The target is the CdiI immunity protein domain-containing protein from Bacillaceae.

Target sequence: MNDRDYIYEKLSDFLGGTFHQAMETQEKALHEFIEEAHKICIENTINYITAFLNSNLSTEKKEEFIEYYTDIYFPALKLAPLEWLEQTGETLKQALKNT

Starting antibody Fv, numbered sequentially along each chain: VH: EVQLVQSGAEVKKPGASVKVSCKASGYTLTSNVMHWVRQAPGQGLEWIGGIFARFPWTFYRRKFQGRVTMTADTSTSTVYMELSSLRSEDTAVYYCAREMKGKRLTLPYWGQGTLVTVSS VL: DVQVTQSPSSLSASVGDRVTITCRSSQSLQGSGGVNFLSWYLHKPGKAPQLLIYEASKRQSGVPDRFSGSGSGTDFTLTISSLQPEDFATYYCQQTVISPTTFGQGTKVEIK

This is the structural model for those sequences.
Amino acid sequence: MNDRDYIYEKLSDFLGGTFHQAMETQEKALHEFIEEAHKICIENTINYITAFLNSNLSTEKKEEFIEYYTDIYFPALKLAPLEWLEQTGETLKQALKNT
Amino acid sequence: EVQLVQSGAEVKKPGASVKVSCKASGYTLTSNVMHWVRQAPGQGLEWIGGIFARFPWTFYRRKFQGRVTMTADTSTSTVYMELSSLRSEDTAVYYCAREMKGKRLTLPYWGQGTLVTVSS
Amino acid sequence: DVQVTQSPSSLSASVGDRVTITCRSSQSLQGSGGVNFLSWYLHKPGKAPQLLIYEASKRQSGVPDRFSGSGSGTDFTLTISSLQPEDFATYYCQQTVISPTTFGQGTKVEIK
């Protein structure tokens, strides 16, 4: 699974660089990423999210990965970490359509 | 208090393997990613990879892919790095380092280092 | 890979001098909220590296006030306001925004 190590590595880059403890809100952090990132970076991030969501990891392991690499309090969002990541991927897809 | 204690120096011949250990205390091994960084004589610091012992996940720098294996034994709070097909340019001090929680790849805690000498 | 390059490669200084080391990145290290993912380390022979600064300007616990970091985007500076005898060492910057994490080539600070 050498290609899967790469997917985890690149997804951790996105999550850790965007949703860190010094962010204001996850919504604002995502908005800033969309405004500042090159289009190809957004496309690649969507691909990493999609590959991660489709990976053979259990739901528990996927959610623990997301929680480790983000500073998001998911109970306040009323979303499971996986639901949040799915929605984030959709938001990025919509952002590409509007550019 | 976080402490990382590494195994002792090794002398190896080209083509051999080396396995360096890093015993962690003062925190739960499965709560943070442990990294390995080396420094060859007269050179700077080079990241090799990391392991999150909980699952485990491993992250290897591409140049080491296929030669490095990182493992963990949570019952002894120890991580291992094995480097195979050794060459003289693998002569270096090898460090384990634990990242700060919530700060990916920020490394406040280091082992004392393990000198690996590969001599022909 | 993201390249980080330090300047100067070495310098000679006296106790009490103000020392400035620069780090330049091949791409922006800035993430959300304007946070810059750049760390600085001190390294002495026979010792483990010591984290000094993370996120470009935040001092690690136990690091003296004479160490400060600044900069954003691609250009960063470590400043030692008044050099002490224990500060003669090699200093490394490290980018932590994109894997693989990469270190600068180092700046050796020697006693004059």

All structures and effects on binding described here were computed, not measured, and reflect how a structure prediction model judged each interface.

## Mutant 1: heavy-chain K103R

Heavy-chain K103R left the modelled interface essentially unchanged, and the starting design remained the current lead. Lysine at this CDR-H3 position hydrogen-bonded to target Gln21 and lay against it, and arginine did the same. Either long, basic side chain apparently suited that polar partner. Elsewhere, heavy-chain Phe55 lost contact with target Glu64.

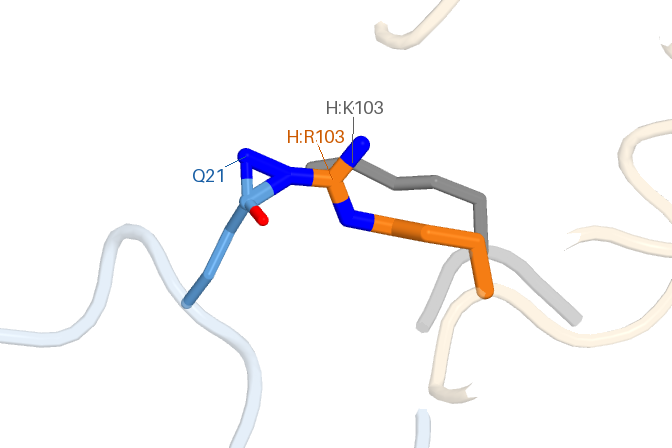
Heavy-chain K103R beside target Gln21, with the old side chain in gray, the new one in orange and the target in blue. In every panel, a dashed line is a polar contact in that particular model; a bond that most other predictions lack is treated as absent in the text.

## Mutant 2: heavy-chain N32L+E99D

With heavy-chain N32L+E99D, the modelled interface deteriorated sharply, and the antibody could not be placed reliably. Asn32 in CDR-H1 had only grazed target Tyr68, while Glu99 in CDR-H3 had hydrogen-bonded to it. The shorter aspartate may have been unable to reach the tyrosine, but neither mutation was tested alone.

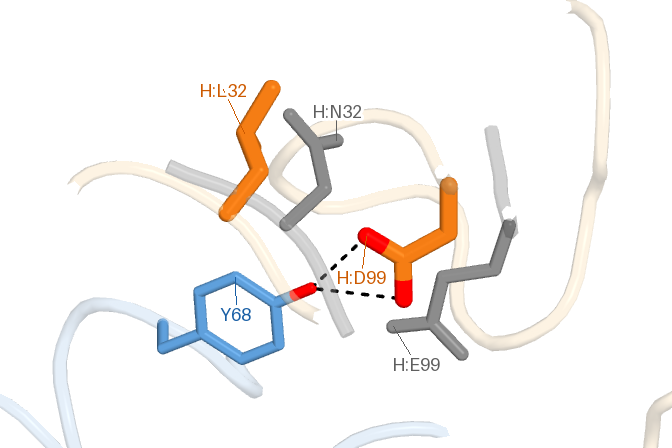
Heavy-chain N32L+E99D with target Tyr68.

## Mutant 3: heavy-chain R104G

Heavy-chain R104G made the modelled interface deteriorate severely. In the current lead, this CDR-H3 arginine formed a salt bridge with target Asp13, hydrogen-bonded to the backbone of target Ser12, and rested against both residues and Tyr69. Glycine gave no dependable pose, probably because it offered neither the charge nor the reach for those interactions.

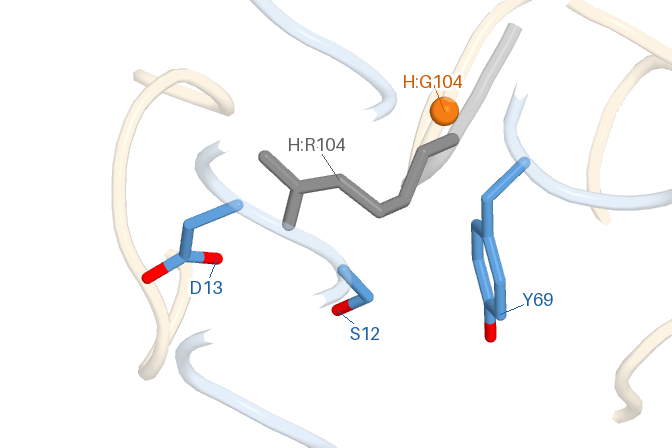
Heavy-chain R104G laid onto the earlier design's pose, with target Ser12, Asp13 and Tyr69.

## Mutant 4: heavy-chain V33Y

After heavy-chain V33Y, the modelled interface deteriorated greatly. Val33 in CDR-H1 had sat against target Tyr68 and hydrogen-bonded to it through the backbone. The mutant's placement was uncertain, but a long ring tipped with a hydroxyl may have been hard to accommodate where the backbone approached the target so closely.

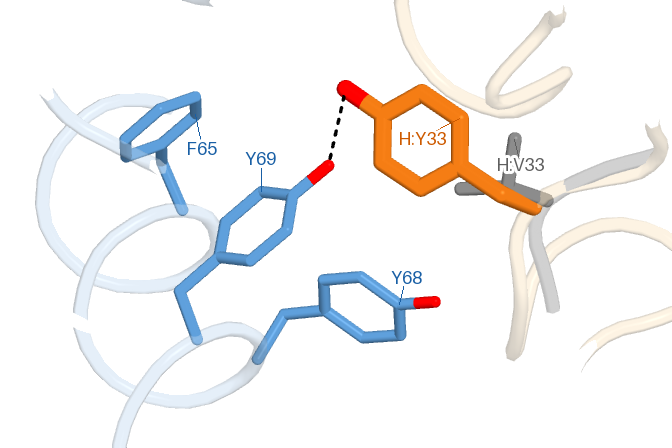
Heavy-chain V33Y with target Phe65, Tyr68 and Tyr69.

## Mutant 5: heavy-chain T58V

Heavy-chain T58V made no appreciable difference to the modelled interface and was not kept. Both threonine and the similarly shaped valine only brushed target Asp5, suggesting that this CDR-H2 hydroxyl contributed little in that background.

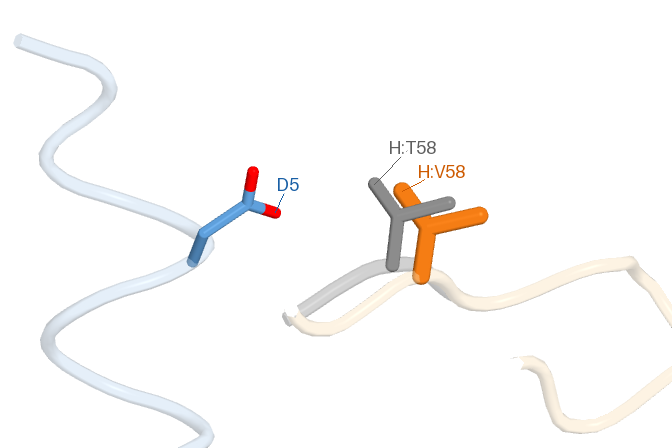
Heavy-chain T58V near target Asp5.

## Mutant 6: heavy-chain R104P

Heavy-chain R104P caused the modelled interface to deteriorate steeply, leaving no trustworthy pose. Like glycine, proline could not replace the salt bridge to target Asp13 or the side-chain reach toward Ser12 and Tyr69. Since a flexible residue and a rigid one fared alike, losing arginine was a likelier cause than altered loop stiffness.

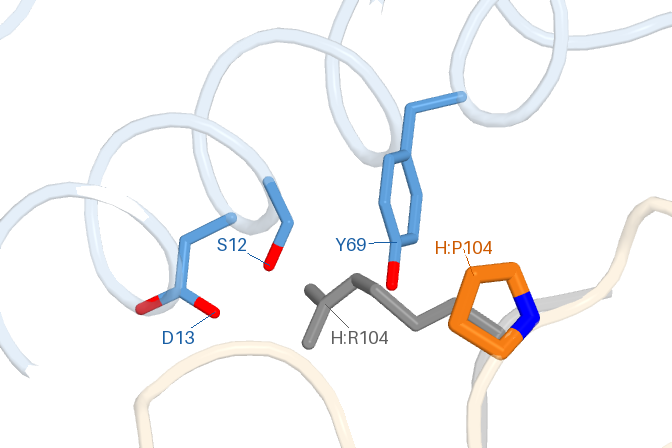
Heavy-chain R104P superimposed on the earlier design's pose, with target Ser12, Asp13 and Tyr69.

## Mutant 7: heavy-chain N32Y+K103R

With heavy-chain N32Y+K103R, the modelled interface improved, and this mutant became the current lead. Arg103 preserved lysine's hydrogen bond and packing with target Gln21, while Tyr32, like the asparagine before it, scarcely met target Tyr68. K103R alone had been neutral, which pointed to N32Y, either by itself or in combination with the arginine. The contacts did not explain the gain.

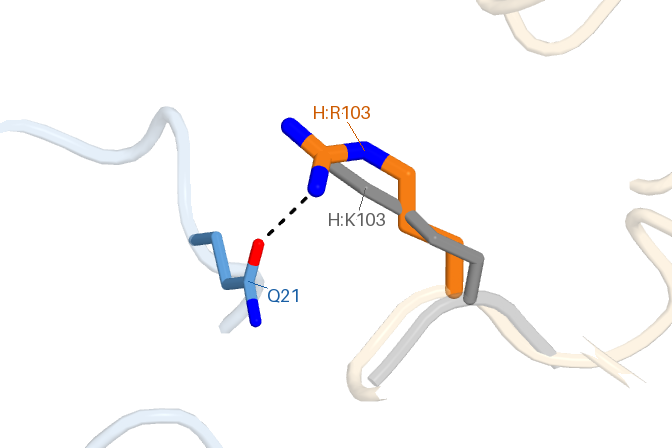
Heavy-chain K103R with target Gln21.

## Mutant 8: light-chain G31S

Under light-chain G31S, the modelled interface held steady, so the mutation was not carried forward. Glycine in CDR-L1 had lightly touched target Gly17, and serine hydrogen-bonded to that residue's backbone. However, light-chain Ser32 lost its own backbone bond to Gly17 and its packing on target Thr18, and heavy-chain Phe55 lost contact with target Glu64. The gain and losses may have cancelled.

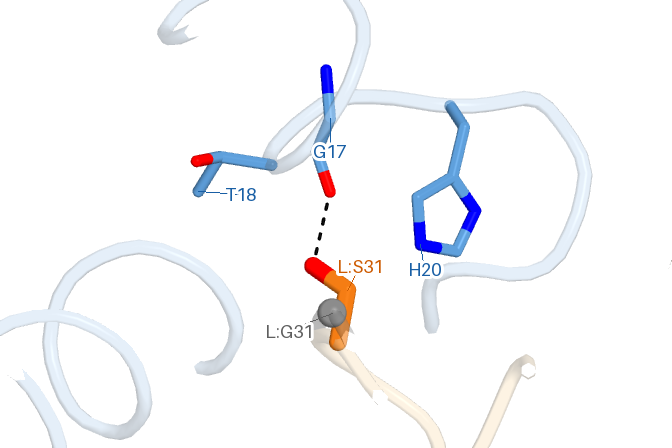
Light-chain G31S with target Gly17, Thr18 and His20.

## Mutant 9: light-chain S32Y

Light-chain S32Y made the modelled interface deteriorate drastically. This CDR-L1 serine had nestled against target Thr18 and Ala29, with hydrogen bonds to target His20 and the backbones of Gly17 and Thr18. No reliable complex emerged with tyrosine, whose ring was probably too large for such a close polar network.

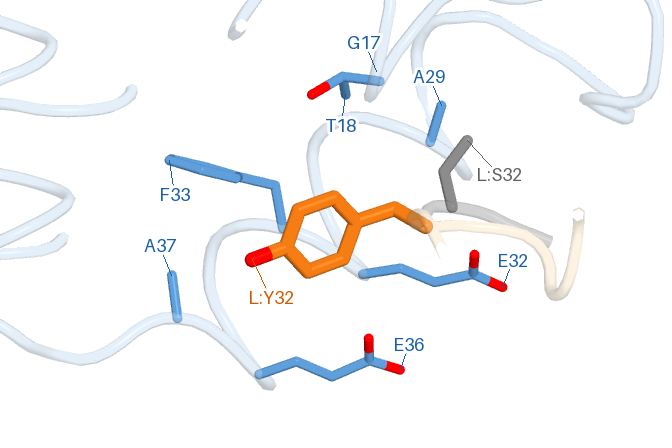
Light-chain S32Y among target residues including Gly17, Thr18, Ala29 and Glu32.

## Mutant 10: heavy-chain F55R + light-chain S32Y

With heavy-chain F55R + light-chain S32Y, the modelled interface deteriorated sharply and the pose was unresolved. Besides replacing the serine again, this mutant removed a CDR-H2 ring that had leaned on target Lys61 and Glu64. S32Y had been enough for a large loss, so the effect of F55R remained unknown, except that it provided no rescue.

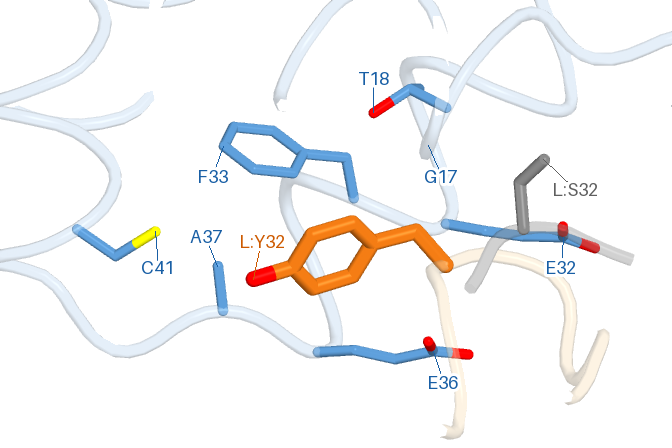
Light-chain S32Y with target residues including Gly17, Thr18, Glu32 and Phe33.

## Mutant 11: light-chain I98T

Light-chain I98T left the modelled interface much as it was and was set aside. Isoleucine in CDR-L3 had skimmed target Lys10 and Asp13, whereas threonine hydrogen-bonded to Asp13. A new hydrogen bond often just replaces one to water, which may explain the lack of benefit.

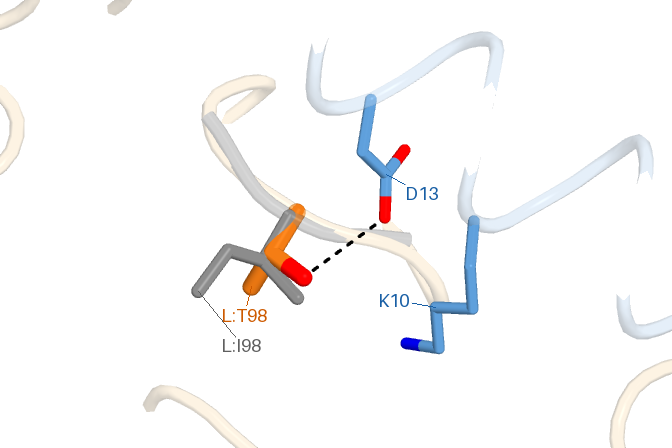
Light-chain I98T beside target Lys10 and Asp13.

## Mutant 12: heavy-chain F52I

Following heavy-chain F52I, the modelled interface deteriorated severely, with no credible placement of the antibody. Phe52 in CDR-H2 had packed against target Tyr68. Isoleucine is also hydrophobic, but shorter and branched, so the contact probably depended on the reach or flat face of the ring.

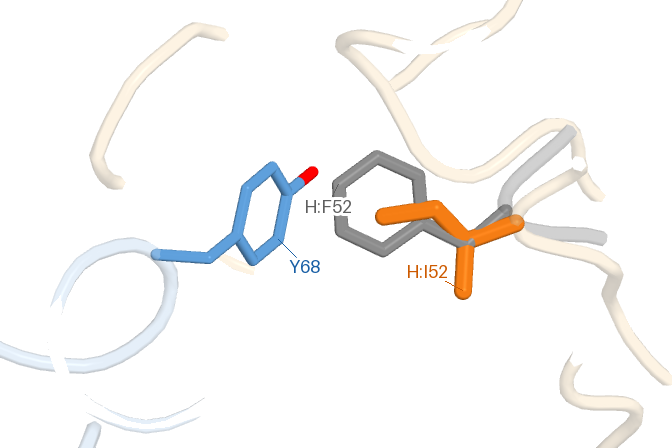
Heavy-chain F52I next to target Tyr68.

## Mutant 13: light-chain V97L

Light-chain V97L improved the modelled interface and joined heavy-chain N32Y+K103R in the current lead. Valine in CDR-L3 had made marginal contact with target Asp13, and leucine also just reached target Gly17. The longer side chain may have filled a little spare space, although such faint contacts gave only a partial explanation.

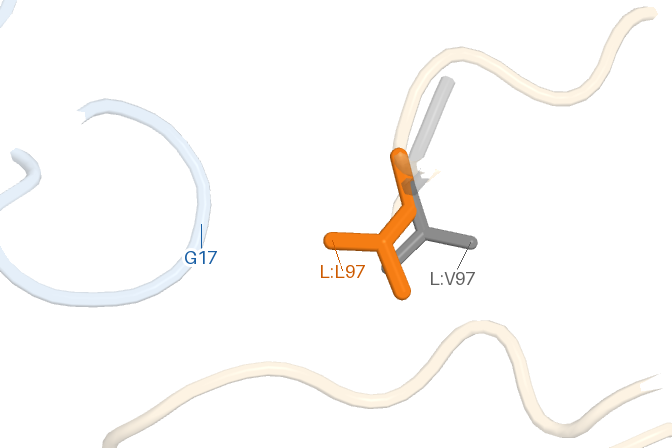
Light-chain V97L near target Gly17.

## Mutant 14: heavy-chain R104E

With heavy-chain R104E, the modelled interface deteriorated greatly and no pose could be trusted. Glutamate put a negative charge where arginine had paired with target Asp13. Repulsion may have contributed, but the glycine and proline mutants suggested that losing arginine's contacts was sufficient.

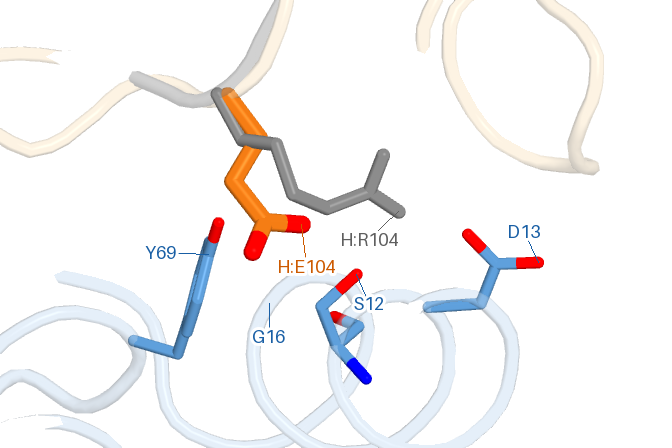
Heavy-chain R104E laid onto the earlier design's pose, with target Ser12, Asp13, Gly16 and Tyr69.

## Mutant 15: heavy-chain V33F + light-chain P100R

Heavy-chain V33F + light-chain P100R made the modelled interface deteriorate, and neither was kept. Phe33 retained valine's backbone hydrogen bond and packing with target Tyr68. In CDR-L3, Arg100 lay against target Glu9 and formed a salt bridge with it, where proline had hardly made contact. Heavy-chain Arg54 also gained a salt bridge to target Glu60, and light-chain Ser99 a hydrogen bond to target Ser12.

Against that, heavy-chain Arg104 lost its hold on Ser12, and heavy-chain Trp57 no longer packed against target Tyr8. These losses may have outweighed the additions, though neither mutation could be singled out. The retained pose hinted that ring size alone had not accounted for the V33Y result.

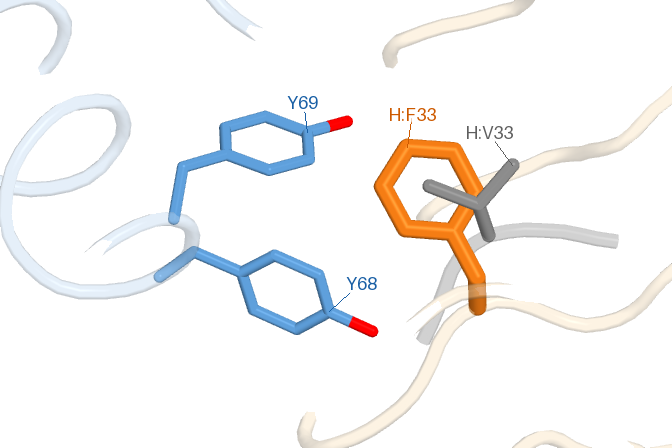
Heavy-chain V33F with target Tyr68 and Tyr69.

## Mutant 16: light-chain S99K

After light-chain S99K, the modelled interface deteriorated steeply. Serine in CDR-L3 had rested on target Glu9, bonding through its backbone to target Lys10 and Asp13 and through its hydroxyl to Asp13. Lysine merely grazed target Glu9, Ser12 and Asp13, and the pose shifted. Heavy-chain Arg104 lost its contacts with Ser12, while heavy-chain Arg54 traded packing on target Glu64 for a salt bridge to Glu60. Despite the acidic surroundings, a compact fit seemed to matter more than positive charge.

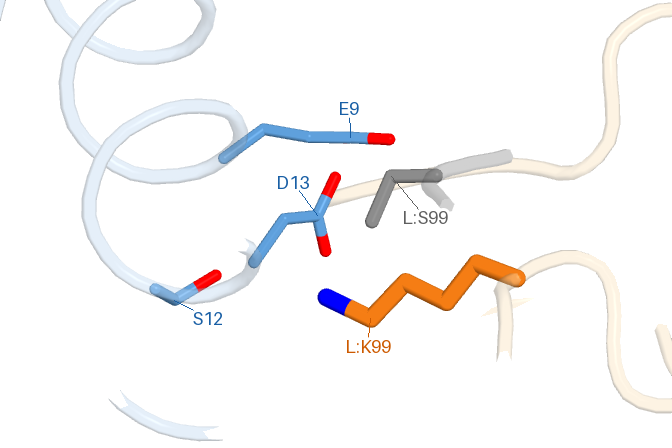
Light-chain S99K with target Glu9, Ser12 and Asp13.

## Mutant 17: heavy-chain W57L

With heavy-chain W57L, the modelled interface improved greatly, and the mutation was kept. Tryptophan in CDR-H2 had contacted target Tyr8, Leu57 and Phe65, and the new leucine retained Tyr8 and Phe65. Fresh packing appeared between heavy-chain Phe52 and target Tyr69, heavy-chain Phe55 and target Leu57, and heavy-chain framework Gln65 and target Met1.

The smaller hydrophobic side chain may have let the loop settle more closely against the target's helices. The gain came even though heavy-chain Arg54 lost packing on target Glu64 and light-chain Ser99 lost its side-chain hydrogen bond to target Asp13.

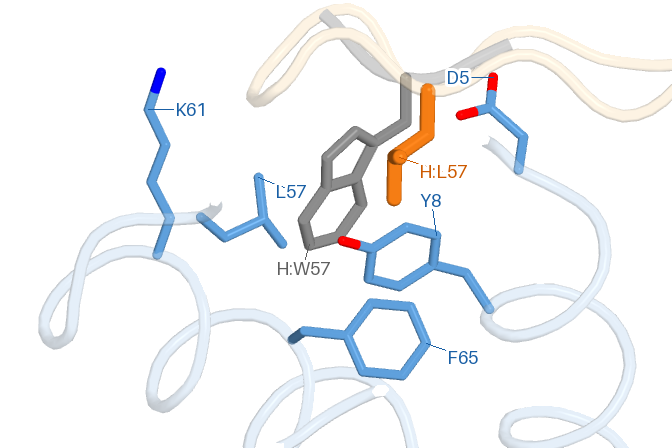
Heavy-chain W57L with target Asp5, Tyr8, Leu57, Lys61 and Phe65.

## The best design

Mutant 17 ranked highest, with a modelled interface far better than that of the start. It carried heavy-chain N32Y+W57L+K103R and light-chain V97L.

Final sequence: VH: EVQLVQSGAEVKKPGASVKVSCKASGYTLTSYVMHWVRQAPGQGLEWIGGIFARFPLTFYRRKFQGRVTMTADTSTSTVYMELSSLRSEDTAVYYCAREMKGRRLTLPYWGQGTLVTVSS VL: DVQVTQSPSSLSASVGDRVTITCRSSQSLQGSGGVNFLSWYLHKPGKAPQLLIYEASKRQSGVPDRFSGSGSGTDFTLTISSLQPEDFATYYCQQTLISPTTFGQGTKVEIK

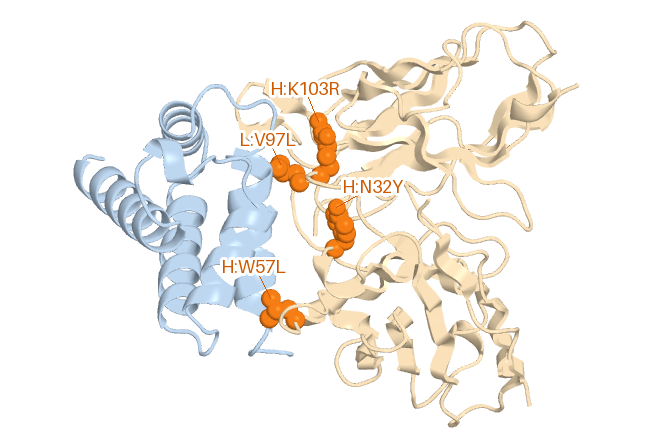
The whole final complex, with the target in pale blue, the antibody in pale orange and side chains that differ from the start as orange spheres.

## What the predictions favored

Around target Ser12 and Asp13, the predictions favored arginine at heavy-chain 104 and a small, polar serine at light-chain 99. Another serine, light-chain Ser32, suited the close hydrogen-bond network at target Gly17, Thr18 and His20. Target Tyr68 was held by aromatic Phe52, compact Val33 and hydrogen-bonding Glu99, all on the heavy chain, although Glu99 was never changed alone.

Leucine was preferred to tryptophan at heavy-chain 57, against target Tyr8 and Phe65, and to valine at light-chain 97. Heavy-chain Tyr32 was favored alongside Arg103, while lysine and arginine served target Gln21 about equally.

The predictions argued against replacing heavy-chain Arg104, removing the ring of heavy-chain Phe52, or putting large side chains at light-chain 32 and 99 and probably heavy-chain 33. Extra hydrogen bonds or salt bridges brought no predicted advantage in the mutants that gave up established contacts while making them.